A patch of exposed hydrophobic side chains bordered by lysines and arginines poses a double problem: a binder must cover the greasy surface while leaving nearby charges and backbone groups with partners or access to water. Such a patch lies across strands and loops of the small ribosomal subunit protein uS8 from the Microgenomates group, and our binder is a nanobody.

Target sequence: MSVNDHLSDLLSRITNATLRRKEEVTAPFTKLTMAVGEVLVREKYIQSVDQKNDGKSRKLVLRLRYVDGNPSITGLGRVSKPGVRIYVRSGRIPLVLGGKGLVIISTSKGVMSGSQARKKRLGGEVICKVW

Starting nanobody: QVQLQESGGGLVQAGGSLRLSCAASGYTYSINAMGWYRQAPGKEREFVAAITTGGTTYYADSVKGRFTISRDNAKNTVYLQMNSLKPEDTAVYYCAAEDLYNVVYHYWGQGTQVTVSS

Predicted starting complex, target first:
């Protein structure tokens, strides 16, 4: 199974949970899914991300963020997919909605927001867009 | 495969108003957001406003309260109502379209000049 199956699963679970106004979402743990969760916390799209072991496997637990009853995450979009990987140089990291959203990018120095990668002059694989 | 056509630019005195329009054509059903950027001479292109197909709007801080973006989904057209214009708003205004789920880059129009005189 490719890494994109676990990431797609995480993104779908977050989307479904926000539609249902849930406080938490769980998803399978991987290094990538944890790193994406950490960027979402730093950028104030979710409240927190933690891991736990439920006796079978490691899981992520994400606490969703709502402001005035509305989810902080309006949408999530995969960019890099199996068979079609999307890489950008630091000078070509795109803005989402003029900077009101963000890209999450995997760089040689880790997974980070597009603005953080741009400041560090790092390119990488564009994982997803958040807005 | 998406074409964007801006209209509505021109010369206006400070304090005046203009309304920009941008019509999208071609393979538009994958477009999830449309908006406006502007570029003044010697400056980088900057975000002005965007609207999603669901109606959520976003504005640069410099234009909040003065500019209003709206959308006619049936016509794939967005409008930027610009009120209380200032000389600092002088720029070429570019329509942009985004596929928020798939494409990394924007589609761009050719731009329309807005000039605000003192």
């Amino acid at each position: 199974m490719s890494v994109n199956d676990h990431l797609s699963d995480l993104l779908s679970r977050i989307t479904n949970a926000t539609l249902r106004r849930k406080e938490e979402v769980t998803a399978p743990f991987t290094k990538l899914t944890m790193a994406v969760g950490e960027v979402l916390v730093r950028e104030k799209y979710i409240q927190s991300v933690d891991q736990k072991n439920d006796g079978k496997s490691r899981k992520l637990v994400l606490r969703l963020r709502y402001v005035d009853g509305n989810p902080s995450i309006t949408g999530l979009g995969r960019v890099s997919k199996p068979g079609v990987r999307i890489y950008v140089r630091s000078g070509r990291i795109p803005l989402v909605l003029g900077g009101k959203g963000l890209v999450i990018i995997s760089t040689s120095k880790g997974v980070m927001s597009g603005s953080q990668a741009r400041k560090k002059r790092l390119g990488g694989e564009v994982i997803c867009k958040v807005w | 495969q998406v074409q964007l056509q801006e209209s509505g630019g021109g010369l206006v005195q400070a304090g005046g108003s203009l309304r920009l329009s941008c019509a999208a054509s071609g393979y538009t059903y994958s477009i999830n957001a449309m908006g406006w950027y502007r570029q003044a001479p010697g400056k980088e292109r900057e975000f002005v406003a965007a609207i999603t197909t669901g109606g959520t709007t976003y504005y640069a801080d410099s234009v909040k309260g003065r500019f209003t973006i709206s959308r006619d989904n049936a016509k794939n057209t967005v409008y930027l109502q610009m009120n209380s214009l200032k000389p600092e708003d002088t720029a070429v205004y570019y329509c942009a379209a985004e596929d928020l789920y798939n494409v990394v880059y924007h589609y761009w129009g050719q731009g329309t000049q807005v000039t605000v005189s003192s």

Every structure and outcome here comes from computation, and none from experiment. Residues are numbered sequentially along each chain, not by an antibody scheme. Each design mutates the parent sequence, the best nanobody so far, and is compared with it.

We begin in CDR3 with Tyr101 to Gly and Val104 to Leu. The tyrosine rests on the target's Leu76, Gly77 and Trp131, and the valine on its Ile86 and Pro94. With both mutations in place, predicted affinity is lower. Glycine only grazes the target, leucine keeps Ile86 but not Pro94, and the binder's Val103 trades a backbone hydrogen bond for new packing. Losing the ring may matter, but the two effects cannot be separated.

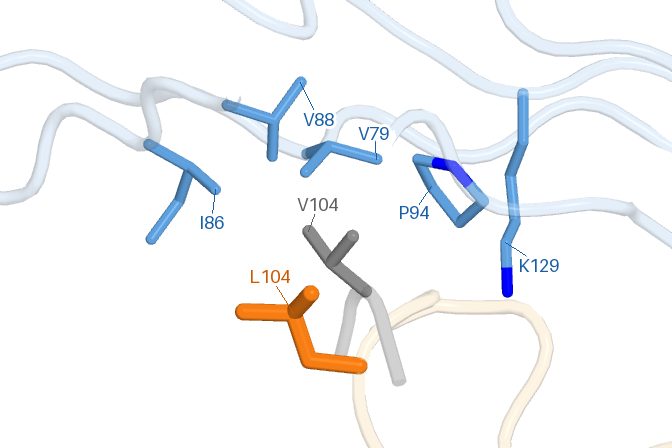
Val104 to Leu near the target's Ile86 and Pro94, with the old side chain gray, the new one orange and target residues blue. Dashes in these pictures mark polar contacts in a single prediction; the discussion ignores those that don't recur across predictions.

Leu100 to His changes a CDR3 residue that lies against the target's Leu97 and Trp131. Swapped into the parent sequence, it severely impairs modelled binding. No reliable binding arrangement emerges, perhaps because a flat, polar ring suits these hydrophobic partners poorly.

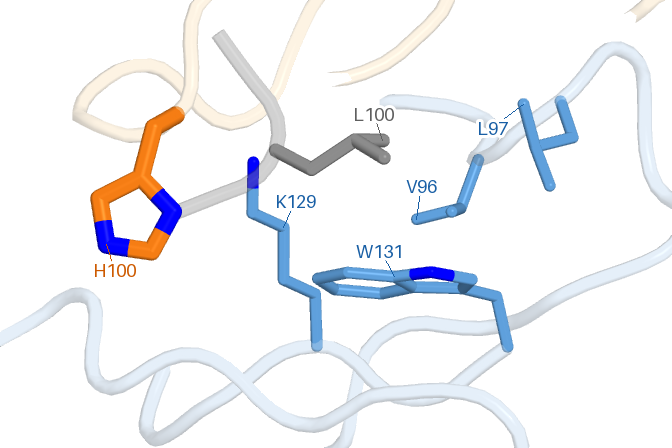
Leu100 to His beside the target's Leu97 and Trp131.

Next come Glu98 to Val and Tyr101 to His. The glutamate touches the target's Leu97 and hydrogen-bonds to its backbone, while the tyrosine reaches Trp131. Calculations indicate that the pair strongly disfavors complex formation. The nanobody cannot be placed with confidence. Valine's side chain cannot hydrogen-bond and histidine offers less hydrophobic surface, so either could be responsible.

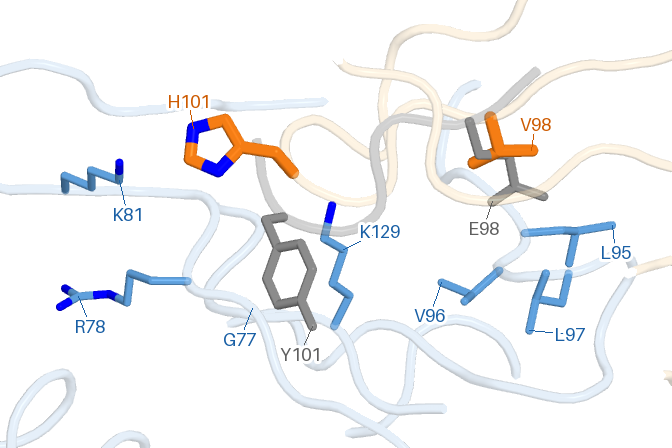
Tyr101 to His and Glu98 to Val near the target's Gly77, Leu97 and Lys129.

Tyr58 to Phe, in CDR2, is paired with Asp99 to Asn, in CDR3. The tyrosine leans on the target's Leu97 and Lys100, and the aspartate makes a backbone hydrogen bond with its Lys129. Judged against the parent sequence, this design has improved predicted binding. Both positions keep their contacts, which leaves the gain unexplained, though shedding a hydroxyl or a charge may make burial cheaper. Both mutations are carried forward.

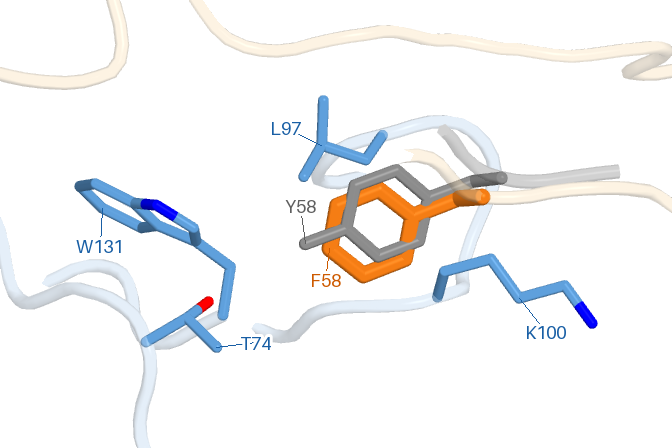
Tyr58 to Phe beside the target's Leu97 and Lys100.

Ala50 to Leu enlarges a CDR2 residue that just brushes the target's Leu97. This variant is expected to bind far worse. It yields no dependable complex, suggesting that the space beside Leu97 is too tight for leucine.

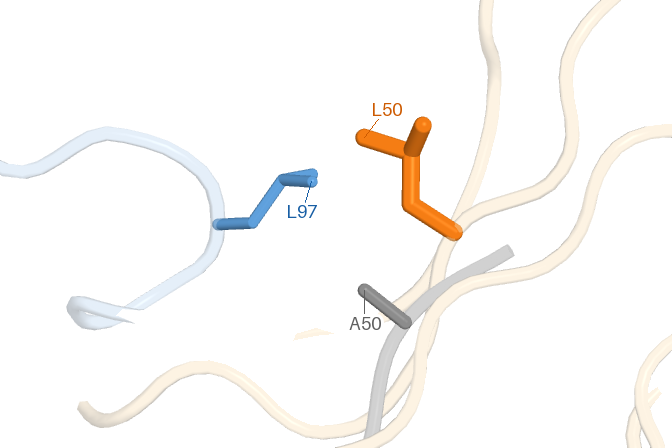
Ala50 to Leu next to the target's Leu97.

Asn99 to Ala comes with Asn102 to Ser. The first asparagine has the backbone bond to the target's Lys129, and the second skims its Val79. Together they make the nanobody much less sticky in the model. No trustworthy placement is found, and this design alone cannot say which mutation is at fault.

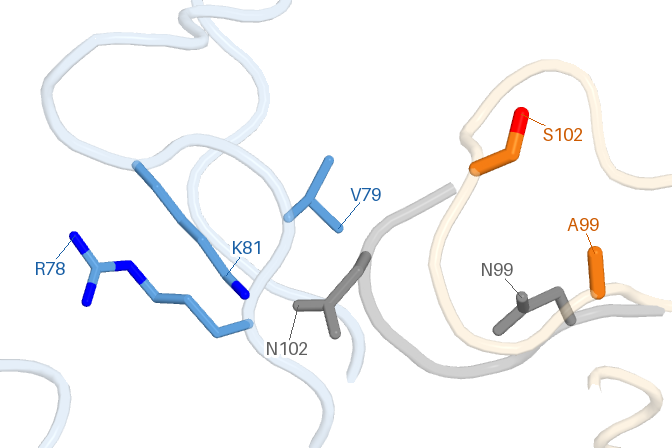
Asn102 to Ser and Asn99 to Ala, overlaid on the parent's pose near the target's Arg78, Val79 and Lys81.

Phe58 to Asp and Asn102 to Trp replace the ring on the target's Leu97 and Lys100 and the light contact with its Val79. Once both are present, computed affinity is far lower. The complex is left uncertain. A charge beside Leu97 or a bulky ring in CDR3 could each be the cause.

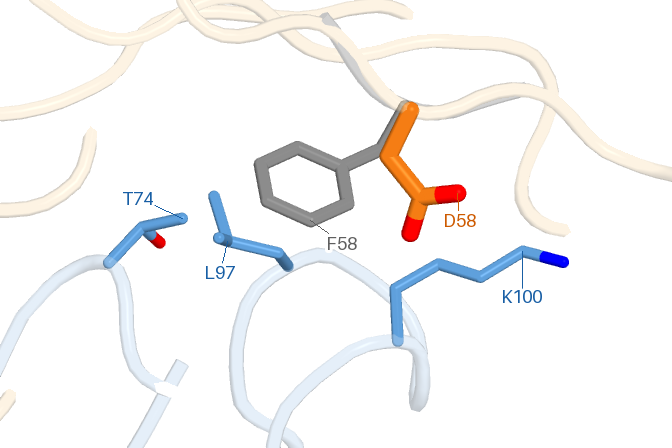
Phe58 to Asp, overlaid on the parent's pose near the target's Thr74, Leu97 and Lys100.

Leu100 to Ile rearranges the side chain touching the target's Leu97 and Trp131. In the parent sequence, it sharply weakens predicted binding. No credible complex forms. Isoleucine is as large and as greasy as leucine but branches nearer the backbone, so shape appears to matter here.

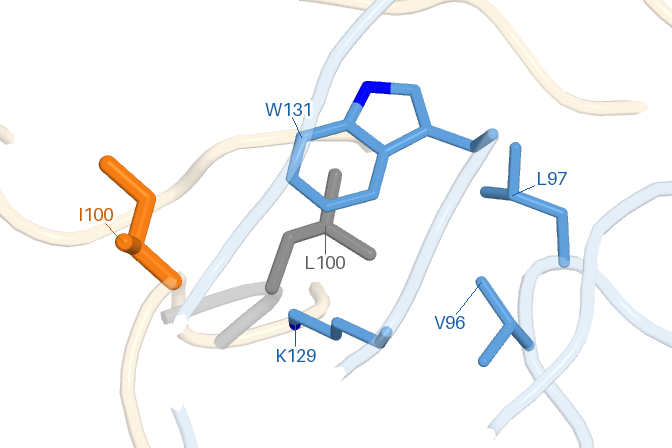
Leu100 to Ile beside the target's Leu97 and Trp131.

The following design joins Leu100 to Ile with Asn102 to Asp, at the same hydrophobic contact and beside the target's Val79. Calculations indicate that this strongly disfavors the complex. Placement is again unreliable. Isoleucine does this by itself, so we learn only that aspartate fails to rescue it.

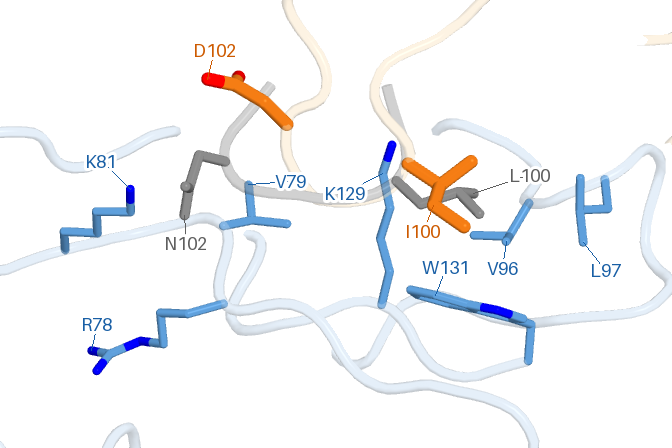
Leu100 to Ile and Asn102 to Asp near the target's Val79, Leu97 and Trp131.

Val104 to Ile adds a carbon to a side chain resting on the target's Pro94. Relative to the parent sequence, modelled binding is diminished. Isoleucine finds no lasting contact, and the binder's Val103 loses its backbone bond to the target's Lys129. The extra bulk may nudge the loop out of position.

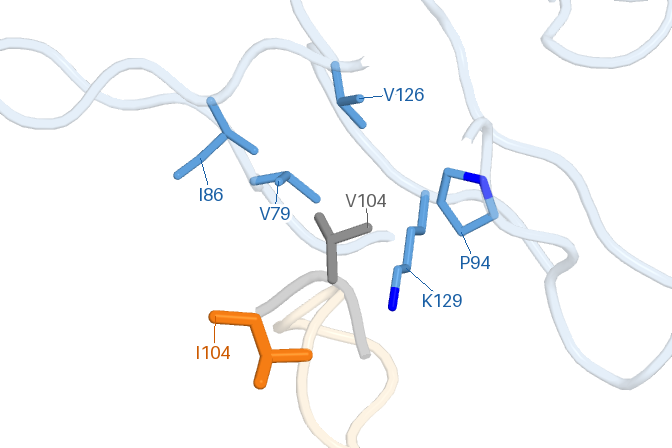
Val104 to Ile near the target's Ile86 and Pro94.

Thr56 to His, where CDR2 meets the target's Thr74, accompanies Leu100 to Gln, at its Leu97 and Trp131. The variant is predicted to bind far worse. Histidine still touches Thr74, but glutamine abandons the hydrophobic packing for a backbone bond to the target's Lys129. The binder's Tyr101 also leaves Trp131, and its Val104 leaves Pro94. Given the other results at position 100, glutamine is the likelier cause, though it is not tested alone.

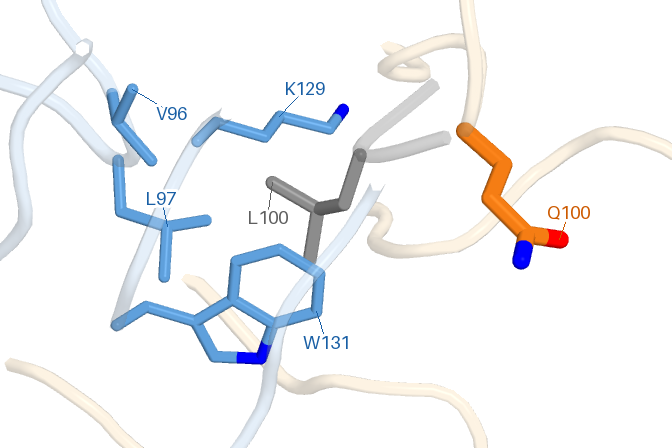
Leu100 to Gln near the target's Leu97, Lys129 and Trp131.

Tyr59 to Glu alters a CDR2 residue whose backbone hydrogen-bonds to the target's Lys100. It makes the modelled nanobody less sticky. The bond survives, so the contacts offer no explanation. The ring may help support the nanobody's own structure.

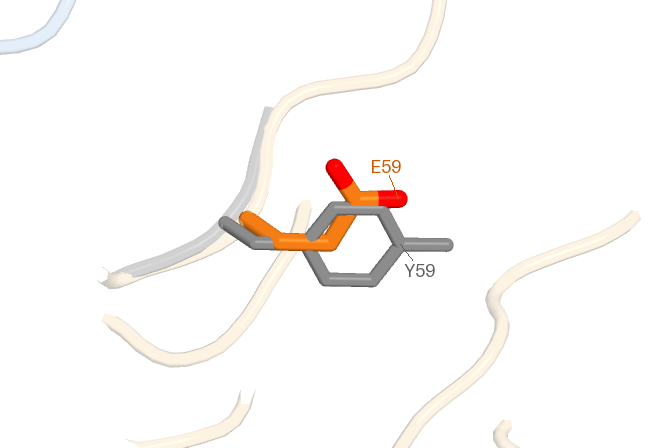
Tyr59 to Glu, with no target residue close enough to be drawn.

Phe58 to Met puts a flexible chain where the ring meets the target's Leu97 and Lys100. With methionine there, expected affinity is far lower. No convincing complex appears, so hydrophobicity alone seems insufficient at this position.

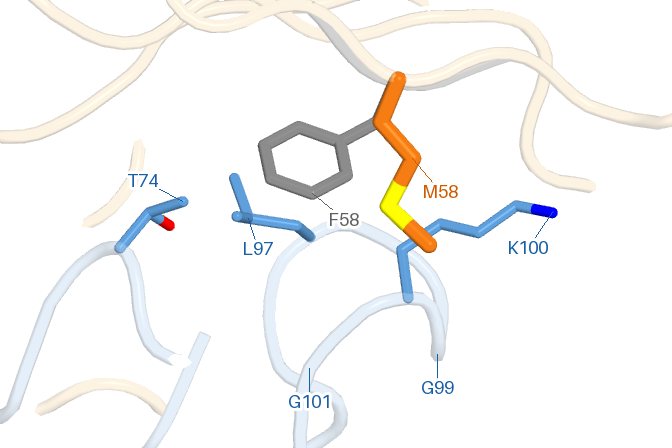
Phe58 to Met, overlaid on the parent's pose near the target's Leu97 and Lys100.

Asn102 to Ser now appears alone, replacing the faint contact with the target's Val79. Introduced into the parent sequence, it boosts predicted binding. Ser102 makes a backbone hydrogen bond with the target's Lys129, while the binder's Val103 gives up that bond and its Val104 leaves Pro94. A smaller residue may let the loop settle more comfortably. Serine is carried forward, and suspicion for the earlier paired loss falls on Asn99 to Ala.

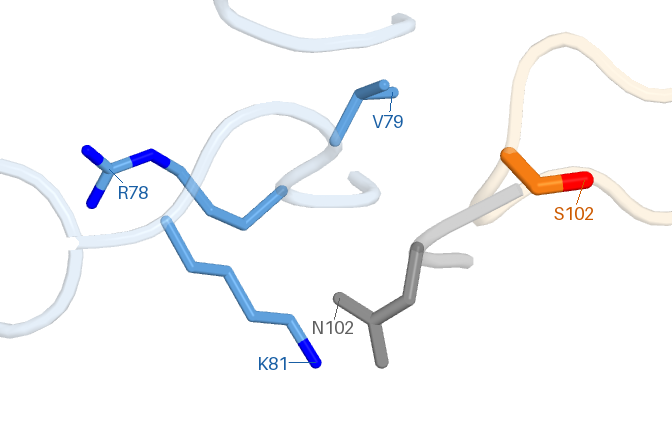
Asn102 to Ser near the target's Arg78, Val79 and Lys81.

Tyr105 to Asp replaces a CDR3 residue that hydrogen-bonds to the target's Arg92. Calculations indicate that it favors complex formation. Aspartate holds no persistent contact, but the binder's Val103 gains packing on the target's Val88, while its Glu98 stops packing on Leu97. A loop adjustment or longer-range attraction to this basic surface might account for the gain. Asp105 joins the parent sequence.

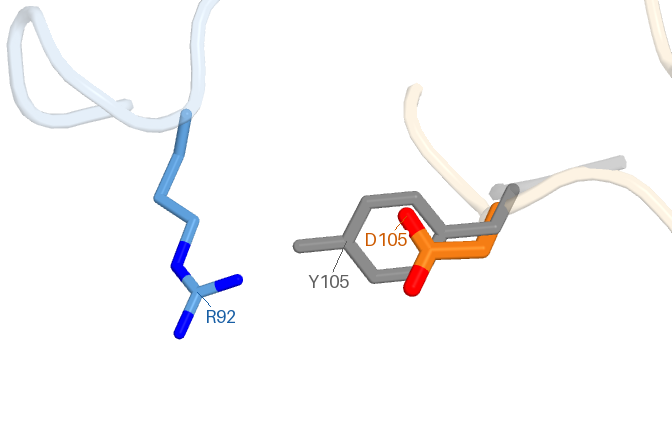
Tyr105 to Asp near the target's Arg92.

Leu100 to Glu brings a charge to the contact with the target's Leu97 and Trp131. Against the parent sequence, computed binding is greatly diminished. The model finds no secure placement, consistent with the cost of burying a carboxylate among hydrophobic groups.

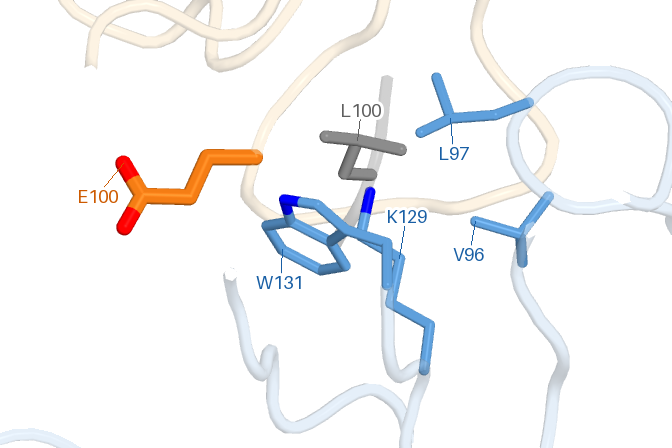
Leu100 to Glu beside the target's Leu97 and Trp131.

His106 to Glu changes a CDR3 residue that lightly touches the target's Leu95. This variant is expected to bind worse. Glutamate makes no stable contact, and the binder's Val103 loses the target's Val88. Added negative charge is apparently no general remedy.

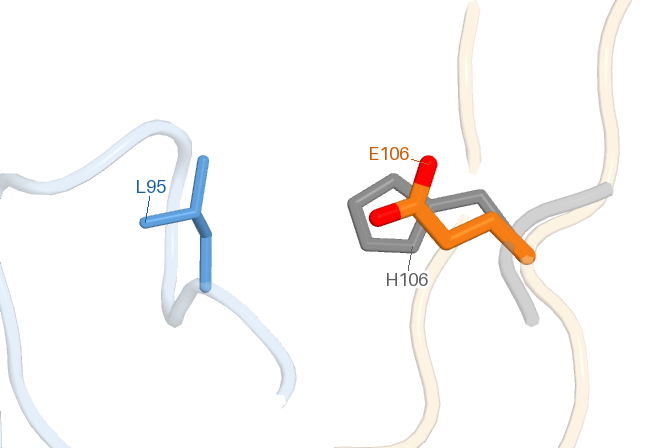
His106 to Glu near the target's Leu95.

Phe58 to Gln replaces a ring that now touches the target's Leu97, Lys100 and Trp131. In the model, the nanobody is about as sticky as before. Glutamine keeps Leu97 and Lys100, while the binder's Thr56 picks up Trp131 and a hydrogen bond to Thr74, and its Ala50 closes on Leu97. These gains may offset the lost ring, though why glutamine is tolerated and methionine is not remains unclear. Phe58 stays.

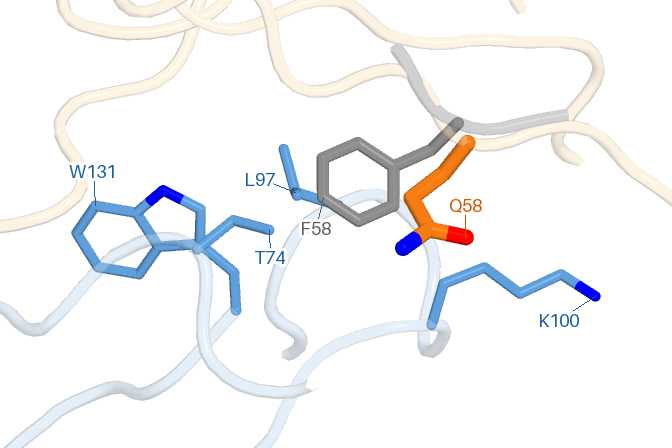
Phe58 to Gln near the target's Thr74, Leu97, Lys100 and Trp131.

The best design carries Tyr58 to Phe, Asp99 to Asn, Asn102 to Ser and Tyr105 to Asp. It is predicted to bind far better than the starting nanobody, with a confidently modelled interface.

Final nanobody: QVQLQESGGGLVQAGGSLRLSCAASGYTYSINAMGWYRQAPGKEREFVAAITTGGTTFYADSVKGRFTISRDNAKNTVYLQMNSLKPEDTAVYYCAAENLYSVVDHYWGQGTQVTVSS

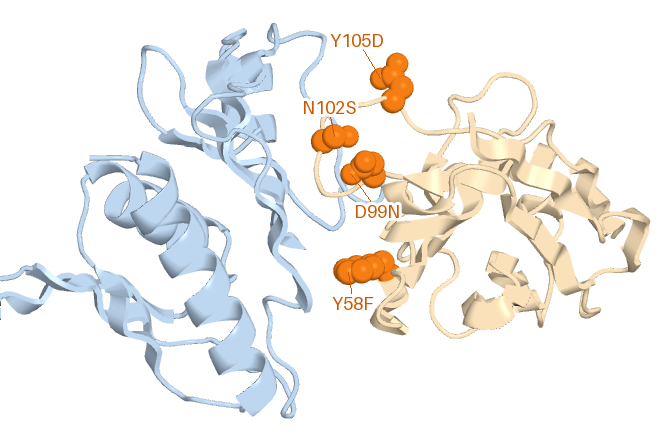
The final complex, with the target pale blue, the binder pale orange and side chains that differ from the start as orange spheres.

The predictions favor a binder that covers the target's Leu97 and Trp131. Leucine at binder position 100 is the clearest preference, supported by Phe47, Tyr101 and phenylalanine at 58, where glutamine also serves. The binder's Val103 covers a second hydrophobic patch, the target's Ile86, Val88, Pro94 and Val126.

Polar contacts surround this packing. The binder's Tyr37 and Glu98 hydrogen-bond to the backbone of the target's Gly98 and Leu97. Its Asn99 and Ser102 make backbone bonds with the target's Lys129, while its Tyr59 backbone and an Asp61 salt bridge hold the target's Lys100.

Elsewhere on the binder, the predictions favor small side chains at 50 and 102, valine at 104 and aspartate at 105. They argue against replacing Leu100, even with its isomer, against methionine at 58, and against glutamate at 59 or 106.